Designing a nanobody against holo-[acyl-carrier-protein] synthase

The surface that this nanobody covered was mostly helical, with exposed leucines set among polar and charged side chains, and with loop and strand residues alongside. It belonged to the target, holo-[acyl-carrier-protein] synthase from Streptococcus agalactiae serotype V. Every structure and outcome here was computed, and none was measured at the bench.

The target sequence: MIVGHGIDLQEIEAITKAYERNQRFAERVLTEQELLLFKGISNPKRQMSFLTGRWAAKEAYSKALGTGIGKVNFHDIEILSDDKGAPLITKEPFNGKSFVSISHSGNYAQASVILEEEK

The starting nanobody: QWQLVESGGGLVQAGGSLRLSCTASGFTVSDVHMGWYRQTAGNEREWVAFIFVDGSTDYADSVKGRFTISRDNAKNTVYLQMNSLKPEDTAVYYCAAADEETMRISWGQGTPVTVSS

In silico complex, binder last:
């Protein structure tokens, strides 16, 4: 049974400016494994798209829980890639099934999260 | 296929030194952002050190000044020199490589390090 759904739309330029002011911004958003991937992206536009996508996904996750990000830290949520290259939630506070999709278009990233109880 | 094999772990007294090795196959270590992580029982893997494609390095605060990451391109190997070891450094140490094309991390199987007081 679906118990939560969240969506977030985030401007890449806004995240880019936050990162440029303080590069520790990425450390506050990304888990240690996500940070390895982030730092390994050679193209700066792709790097900012990655960061923005992860921000949007974690915001969407918090909305799906119904708590907002203040009660769930970004480090409590980790999104890596599955065997097909699609985003996969690998760490989370929810005890059930979770699904994430991330899309980019122009200067925006959008994410959708669905939470499902296994009952 | 990318493969990483760690070696050099073992038992050492506090204040001692070890050098860990990570030999890669399927890719060239100088072309890839690589790192060392460690994990204690019941905890998540934590970052220890990175070496970037350009050869620059970065370290977790807990190991700065004691650990050095380096690479030997001829042997396709990345090293972690661990000096002034403390009991808190006891963990399984993992080598990691980030593939920016697939956005996946390749891990070794880990090499255990035990630092006794």
């Amino acid at each position: 049974m679906i118990v939560g759904h969240g969506i977030d739309l985030q401007e890449i330029e806004a995240i880019t400016k936050a990162y440029e002011r303080n590069q520790r911004f990425a450390e506050r958003v990304l888990t240690e494994q996500e940070l390895l991937l982030f730092k390994g992206i050679s193209n700066p536009k792709r790097q900012m798209s990655f960061l923005t996508g992860r921000w949007a996904a974690k915001e969407a996750y918090s909305k799906a829980l119904g708590t907002g990000i203040g009660k769930v830290n970004f480090h409590d949520i980790e999104i890596l890639s599955d065997d097909k290259g699609a985003p996969l939630i690998t760490k989370e506070p929810f005890n059930g099934k979770s699904f994430v999709s991330i899309s980019h278009s122009g200067n925006y990233a959008q994410a959708s999260v669905i939470l499902e109880e296994e009952k | 296929q990318w493969q990483l094999v760690e070696s050099g772990g073992g038992l050492v007294q506090a204040g001692g030194s070890l050098r860990l090795s990570c030999t890669a196959s399927g890719f060239t270590v100088s072309d890839v952002h690589m790192g060392w992580y460690r994990q204690t029982a019941g905890n998540e893997r934590e970052w220890v050190a990175f070496i970037f494609v350009d050869g620059s390095t970065d370290y977790a605060d807990s190991v700065k000044g004691r650990f050095t990451i380096s690479r030997d391109n001829a042997k396709n190997t990345v090293y972690l020199q661990m000096n002034s070891l403390k009991p808190e450094d006891t963990a399984v140490y993992y080598c990691a490589a980030a593939d920016e094309e697939t956005m996946r991390i390749s891990w070794g199987q880990g090499t255990p390090v035990t630092v006794s007081s």

Numbering runs sequentially along each chain, with no antibody scheme. In the starting model, the binder's CDR3 lay across target L36, L37 and I41 and reached out to R46 and D83. CDR1 and CDR2 gathered around target K39, while the framework met target E32, Q33 and K91. This design was our first running best.

The first candidate, I105N, was predicted to be a setback. In CDR3, the isoleucine had rested against target Q33, L36 and L37, and with asparagine there the binder could not be placed with confidence. A polar amide was probably a poor partner for the leucines.

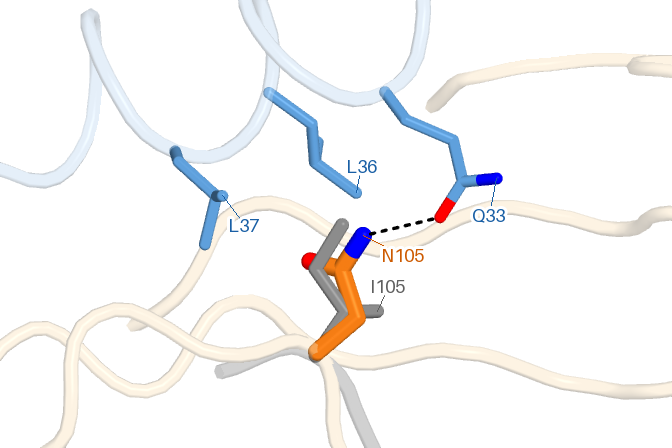
Binder change I105N beside target Q33, L36 and L37, with the old side chain gray, the new one orange and target residues blue. Each close-up shows one of several predicted models, with close polar atoms joined by dashes; the text counts only contacts that most of the models share.

With A98W set against the running best, the predicted advantage went to the running best. The small CDR3 alanine had sat against target L36 and L37, and the variant had no reliable bound arrangement. We can infer that there was too little room for an indole ring.

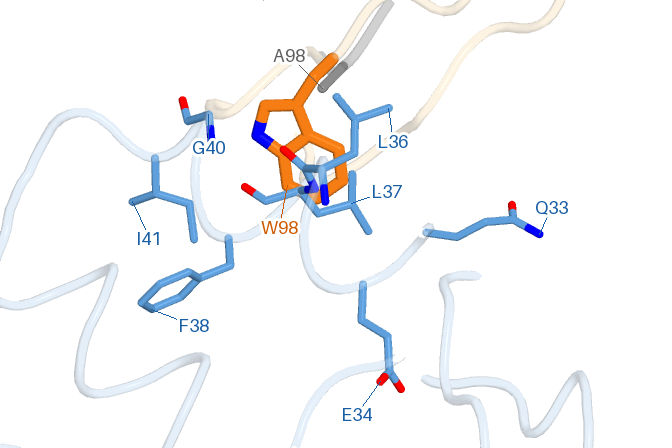
Binder change A98W, laid onto the earlier design's pose, near target L36, L37, G40 and I41.

For E100K, the computed call was greatly weakened binding. This CDR3 glutamate had touched target I41, hydrogen-bonded to the side chain and backbone of S42, and held R46 through a salt bridge and a hydrogen bond from its own backbone. Lysine left the binder's position uncertain, plausibly because it removed those side-chain bonds and brought a positive charge toward the arginine.

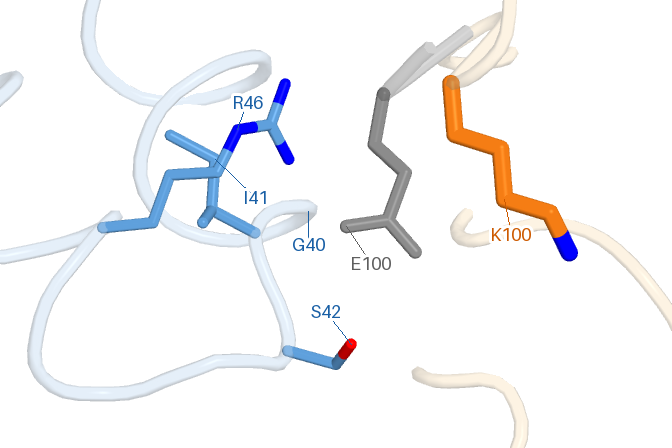
Binder change E100K beside target G40, I41, S42 and R46.

The F52L variant was predicted to bind the target more tightly than the running best. In CDR2, phenylalanine had leaned on target K39, and leucine did the same. The smaller side chain may have fitted the lysine's hydrocarbon stem more comfortably, though the contacts did not explain the gain. F52L was carried forward.

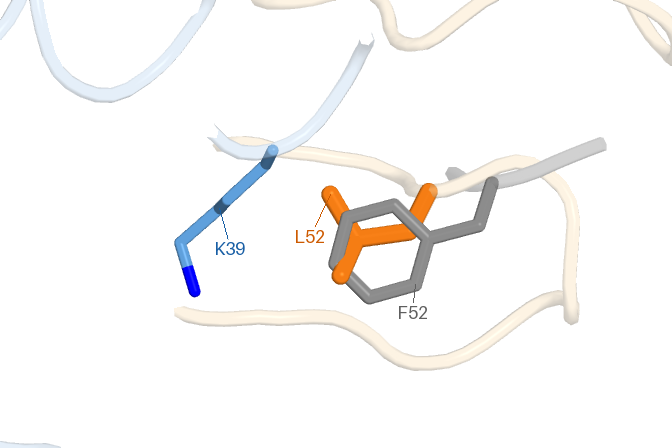
Binder change F52L beside target K39.

On that new background, E100S was likely a large setback. The glutamate had still been bonded to target S42 and R46, and with serine no trustworthy complex emerged. Serine can form hydrogen bonds, but it presumably lacked the reach and charge to stand in for the carboxylate.

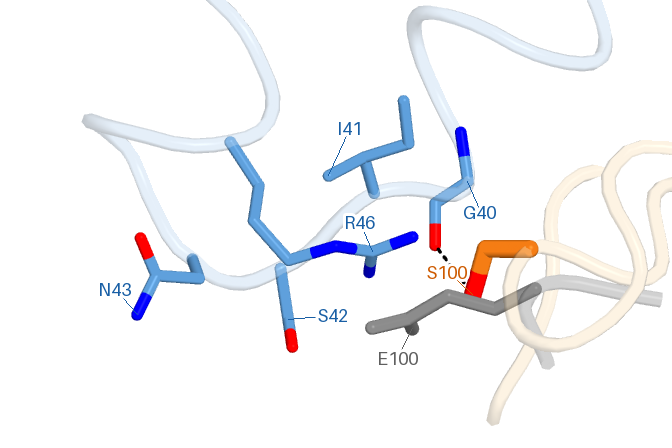
Binder change E100S beside target I41, S42, N43 and R46.

R104K against the running best was a tie in predicted binding. The CDR3 arginine had lain against target D82 and D83, whereas lysine made a salt bridge with D83. Either positive side chain seemed to suit this acidic patch, and the arginine stayed.

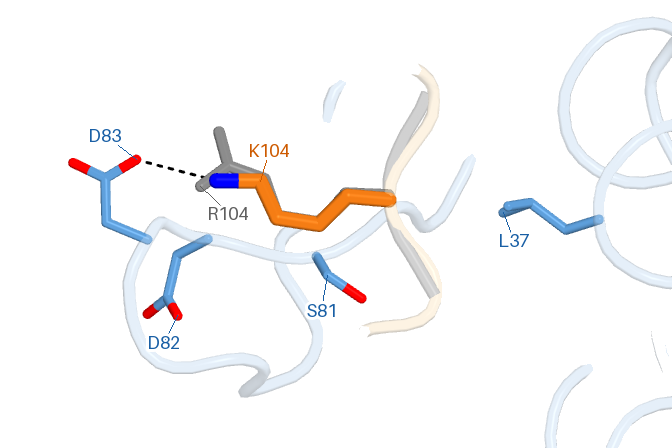
Binder change R104K beside target L37, S81, D82 and D83.

The call on M103Y was weaker predicted binding. In CDR3, methionine had nestled among target L37, I41 and F50, with its backbone hydrogen-bonded to S81. Tyrosine kept most of this and added a hydrogen bond to target R46, but lost L37. The rigid ring perhaps followed this hydrophobic surface less well than a flexible chain.

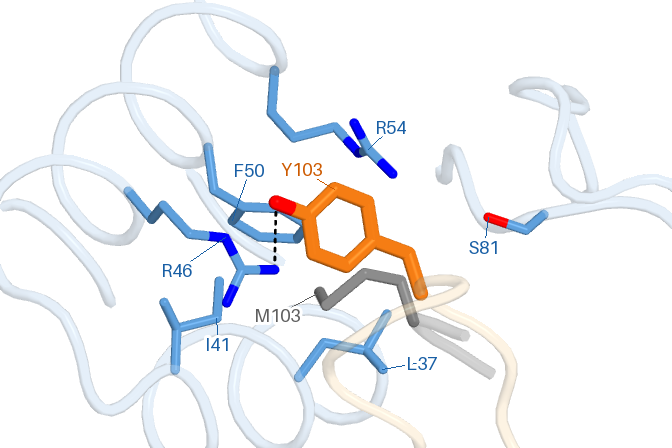
Binder change M103Y beside target L37, I41, R46, F50 and S81.

The complex with the E100W variant was expected to be far less tight than with the running best. The carboxylate that had engaged target S42 and R46 was gone, and the prediction did not settle on a placement. Tryptophan's bulk may have added to the trouble, but the much smaller serine had also fared badly.

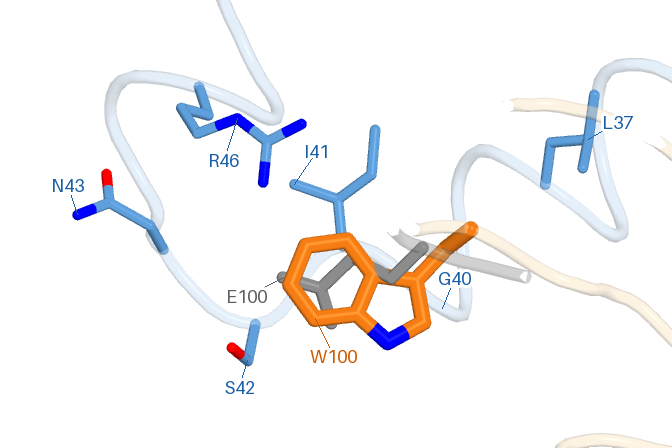
Binder change E100W beside target L37, I41, S42 and R46.

I105T was likely a wash. Threonine kept the isoleucine's contacts with target L36 and L37 and made a hydrogen bond to Q33. Elsewhere, binder R45 gained contact with target E32, binder W47 shifted its packing from E32 to target E27 and L35, and binder M103 lost its backbone bond to target S81. Threonine's branched shape and methyl group may explain why it was tolerated where asparagine had not been. The change was not kept.

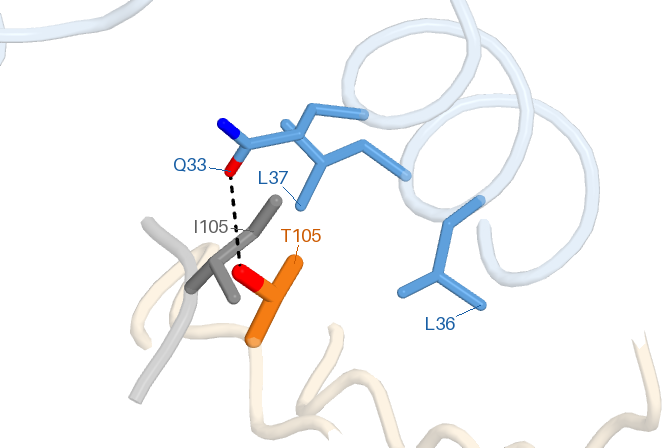
Binder change I105T beside target Q33, L36 and L37.

Between E100H and the running best, the prediction favored the running best by a wide margin. No dependable model of this complex was obtained. Histidine is polar but offers no negative charge, so it probably could not replace the glutamate's hold on target S42 and R46.

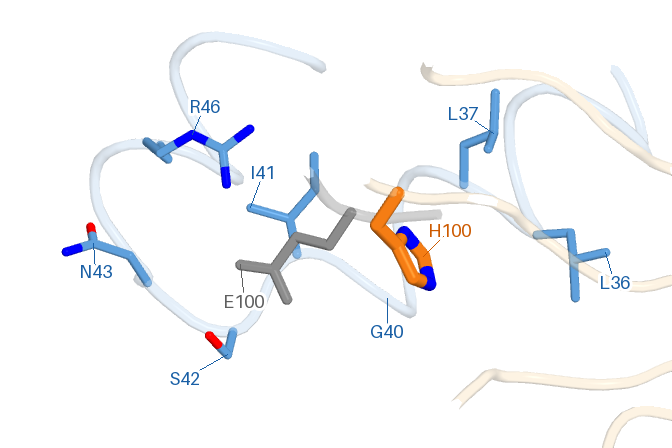
Binder change E100H beside target G40, I41, S42 and R46.

For M103I, binding was computed to weaken. Isoleucine retained methionine's contacts with target L37, I41 and F50 and the backbone bond to S81. Binder R104 gained a hydrogen bond to the backbone of target D82, while binder L52 came away from target K39. The local contacts did not explain the loss, although a shorter, branched chain may have fitted less closely.

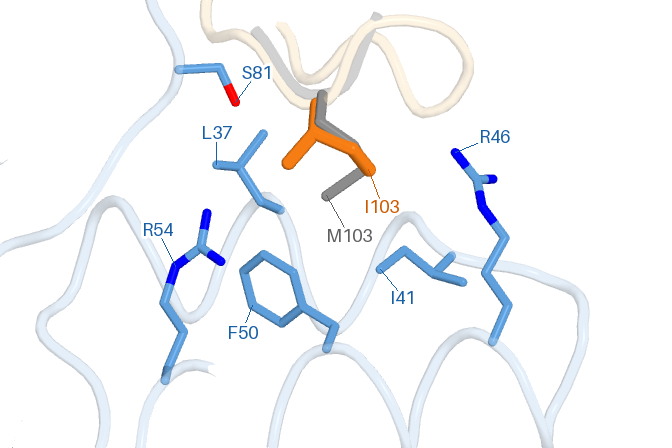
Binder change M103I beside target L37, I41, F50 and S81.

The variant with F50W in the binder's CDR2 was modelled as binding about as tightly as the running best. Phenylalanine had covered target L35, L36 and K39. Tryptophan covered these and reached E32 too, while binder L52 lost contact with target K39. There seemed to be room for a larger ring but no net benefit, and phenylalanine remained.

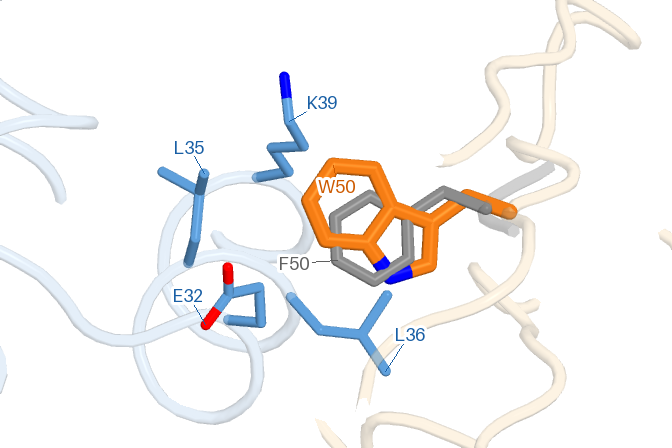
Binder change F50W beside target E32, L35, L36 and K39.

E100Y was predicted to be a major setback, and it left the binding arrangement in doubt. Tyrosine carries a neutral hydroxyl at the end of a stiff ring, apparently a poor substitute for the carboxylate that had linked target S42 and R46.

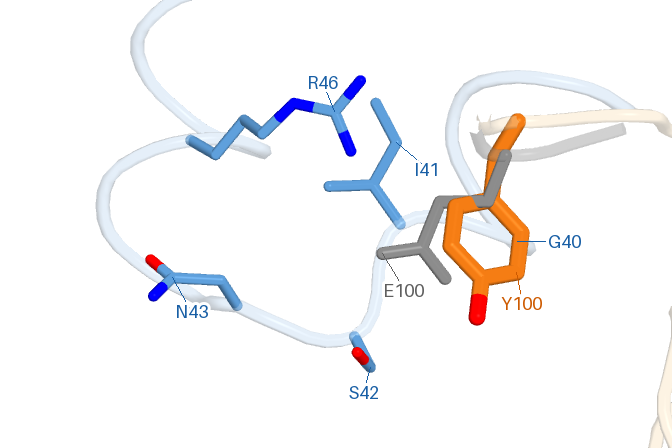
Binder change E100Y beside target I41, S42, N43 and R46.

When R104Y was compared with the running best, the running best had the computed advantage. Tyrosine lay against target D82 and D83 just as arginine had, and binder L52 lost its contact with target K39. Since lysine had been tolerated, giving up the positive charge beside the aspartates was a reasonable explanation.

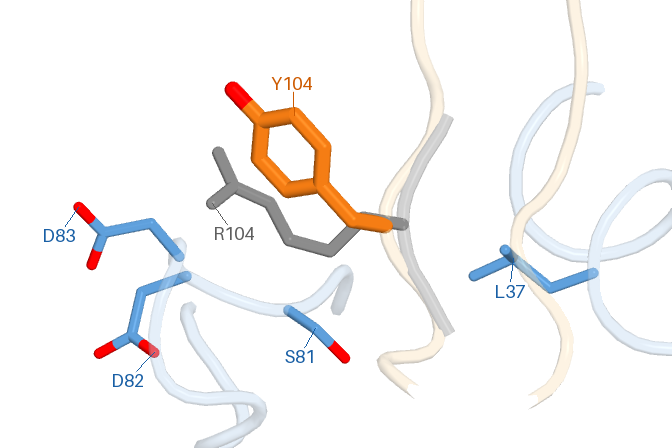
Binder change R104Y beside target L37, S81, D82 and D83.

For H33V, the call was greatly improved predicted binding. In CDR1, histidine had touched target K39 and G40 and hydrogen-bonded to the backbone of K39. Valine gave up that bond and kept the packing, so the contacts alone did not account for so large a gain. A compact nonpolar side chain may have sat more easily where the glycine left the helix exposed. H33V joined F52L in the running best.

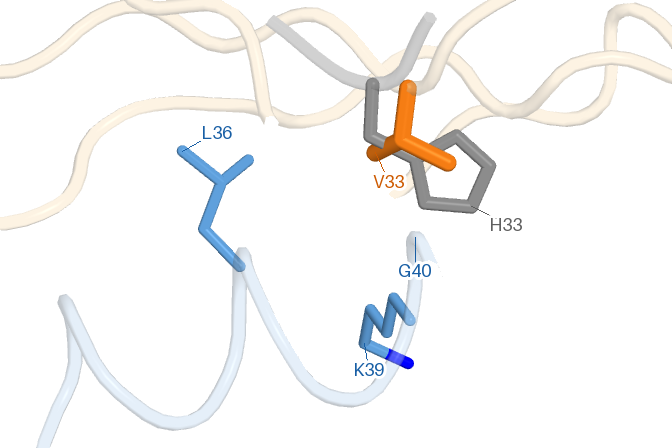
Binder change H33V beside target L36, K39 and G40.

Made on this background, the R104K variant was expected to bind about as tightly as the running best. The arginine now only grazed target L37, S81, D82 and D83, and lysine again formed a salt bridge with D83. Binder V33 also reached target L36, and binder K64 no longer sat close to the like-charged target R24. These shifts looked favorable but brought no clear gain, so arginine was retained.

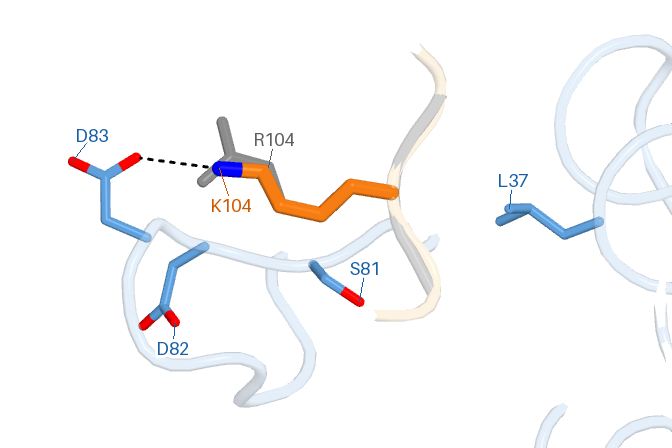
Binder change R104K near target L37, S81, D82 and D83.

I105L was likely a step backward. Leucine met target Q33, L36 and L37 as isoleucine had, and binder V33 gained contact with target L36, so no missing contact explained it. Isoleucine and threonine both branch at the first side-chain carbon, whereas leucine and asparagine do not, which suggested that shape mattered here.

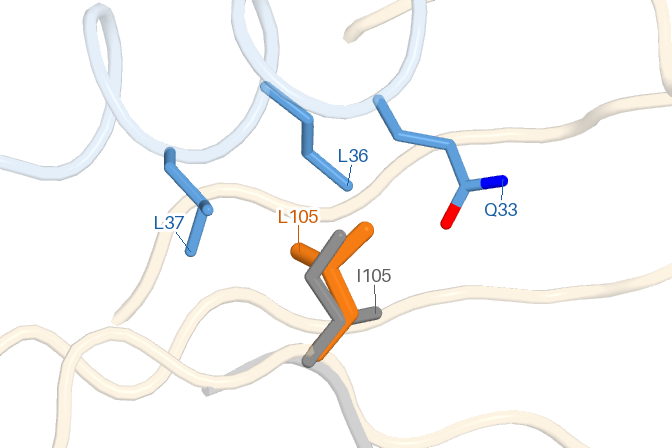
Binder change I105L beside target Q33, L36 and L37.

For E100L versus the running best, predicted binding favored the running best. Leucine rested on target L37, G40 and I41 and kept the backbone bond to R46, but the salt bridge and the bonds to target S42 disappeared. Elsewhere, binder V33 reached target L36, binder D58 formed a salt bridge with target K39, and binder M103 lost target I41. The new contacts apparently did not repay the loss of the carboxylate.

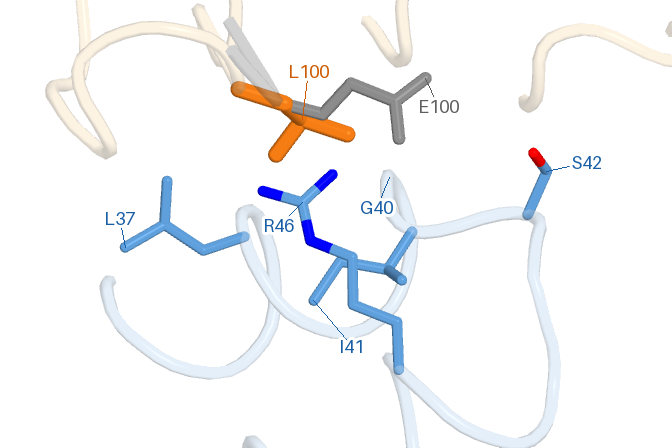
Binder change E100L beside target L37, G40, I41, S42 and R46.

The computed call on E100S, now alongside H33V and F52L, was weakened binding. Serine kept the contact with target I41 and the backbone bond to R46, but neither bonded to S42 nor replaced the salt bridge. Binder K64 also moved clear of target R24. The penalty was milder than for the earlier E100S, perhaps because binder V33 helped hold the complex in place.

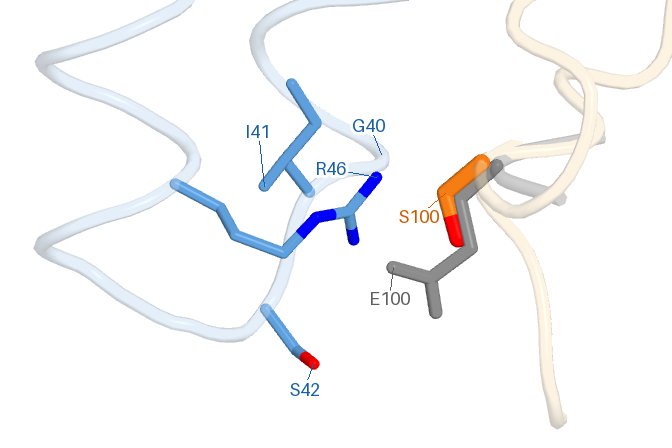
Binder change E100S near target G40, I41, S42 and R46.

The best design overall was H33V+F52L, with a confidently modelled interface and far better predicted binding than the start.

Its sequence: QWQLVESGGGLVQAGGSLRLSCTASGFTVSDVVMGWYRQTAGNEREWVAFILVDGSTDYADSVKGRFTISRDNAKNTVYLQMNSLKPEDTAVYYCAAADEETMRISWGQGTPVTVSS

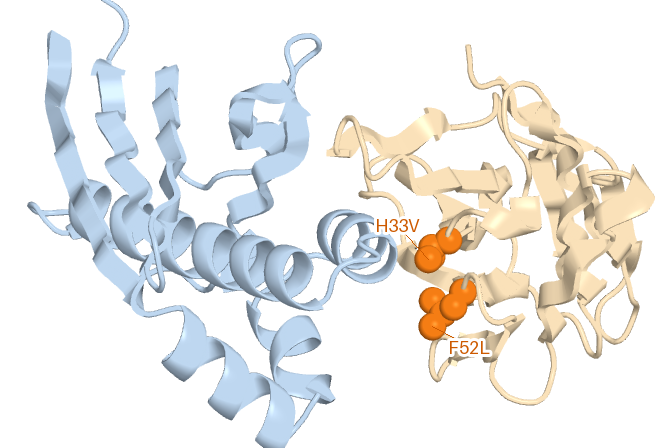
The whole final complex, with the target pale blue, the binder pale orange and the side chains changed by H33V+F52L as orange spheres.

So what did this target want from a binder? Most consistently, the predictions favored glutamate at binder position 100, facing target S42 and R46. Every replacement tried lost ground, whether positive, aromatic, aliphatic or small and polar. Over the hydrophobic patch of target L36, L37, I41 and F50, they favored a small alanine at binder position 98, a flexible methionine at 103, and isoleucine or threonine at 105. Beside target D82 and D83, they favored a positive charge at binder position 104, from either arginine or lysine.

The gains came around target K39 and G40, where the predictions preferred compact aliphatic side chains to rings, with valine at binder position 33 and leucine at 52. Binder position 50 accepted either phenylalanine or tryptophan. On this evidence, the things to avoid in the binder were losing the carboxylate at 100, great bulk at 98, a ring or an early branch at 103, a neutral aromatic at 104, and asparagine or leucine at 105.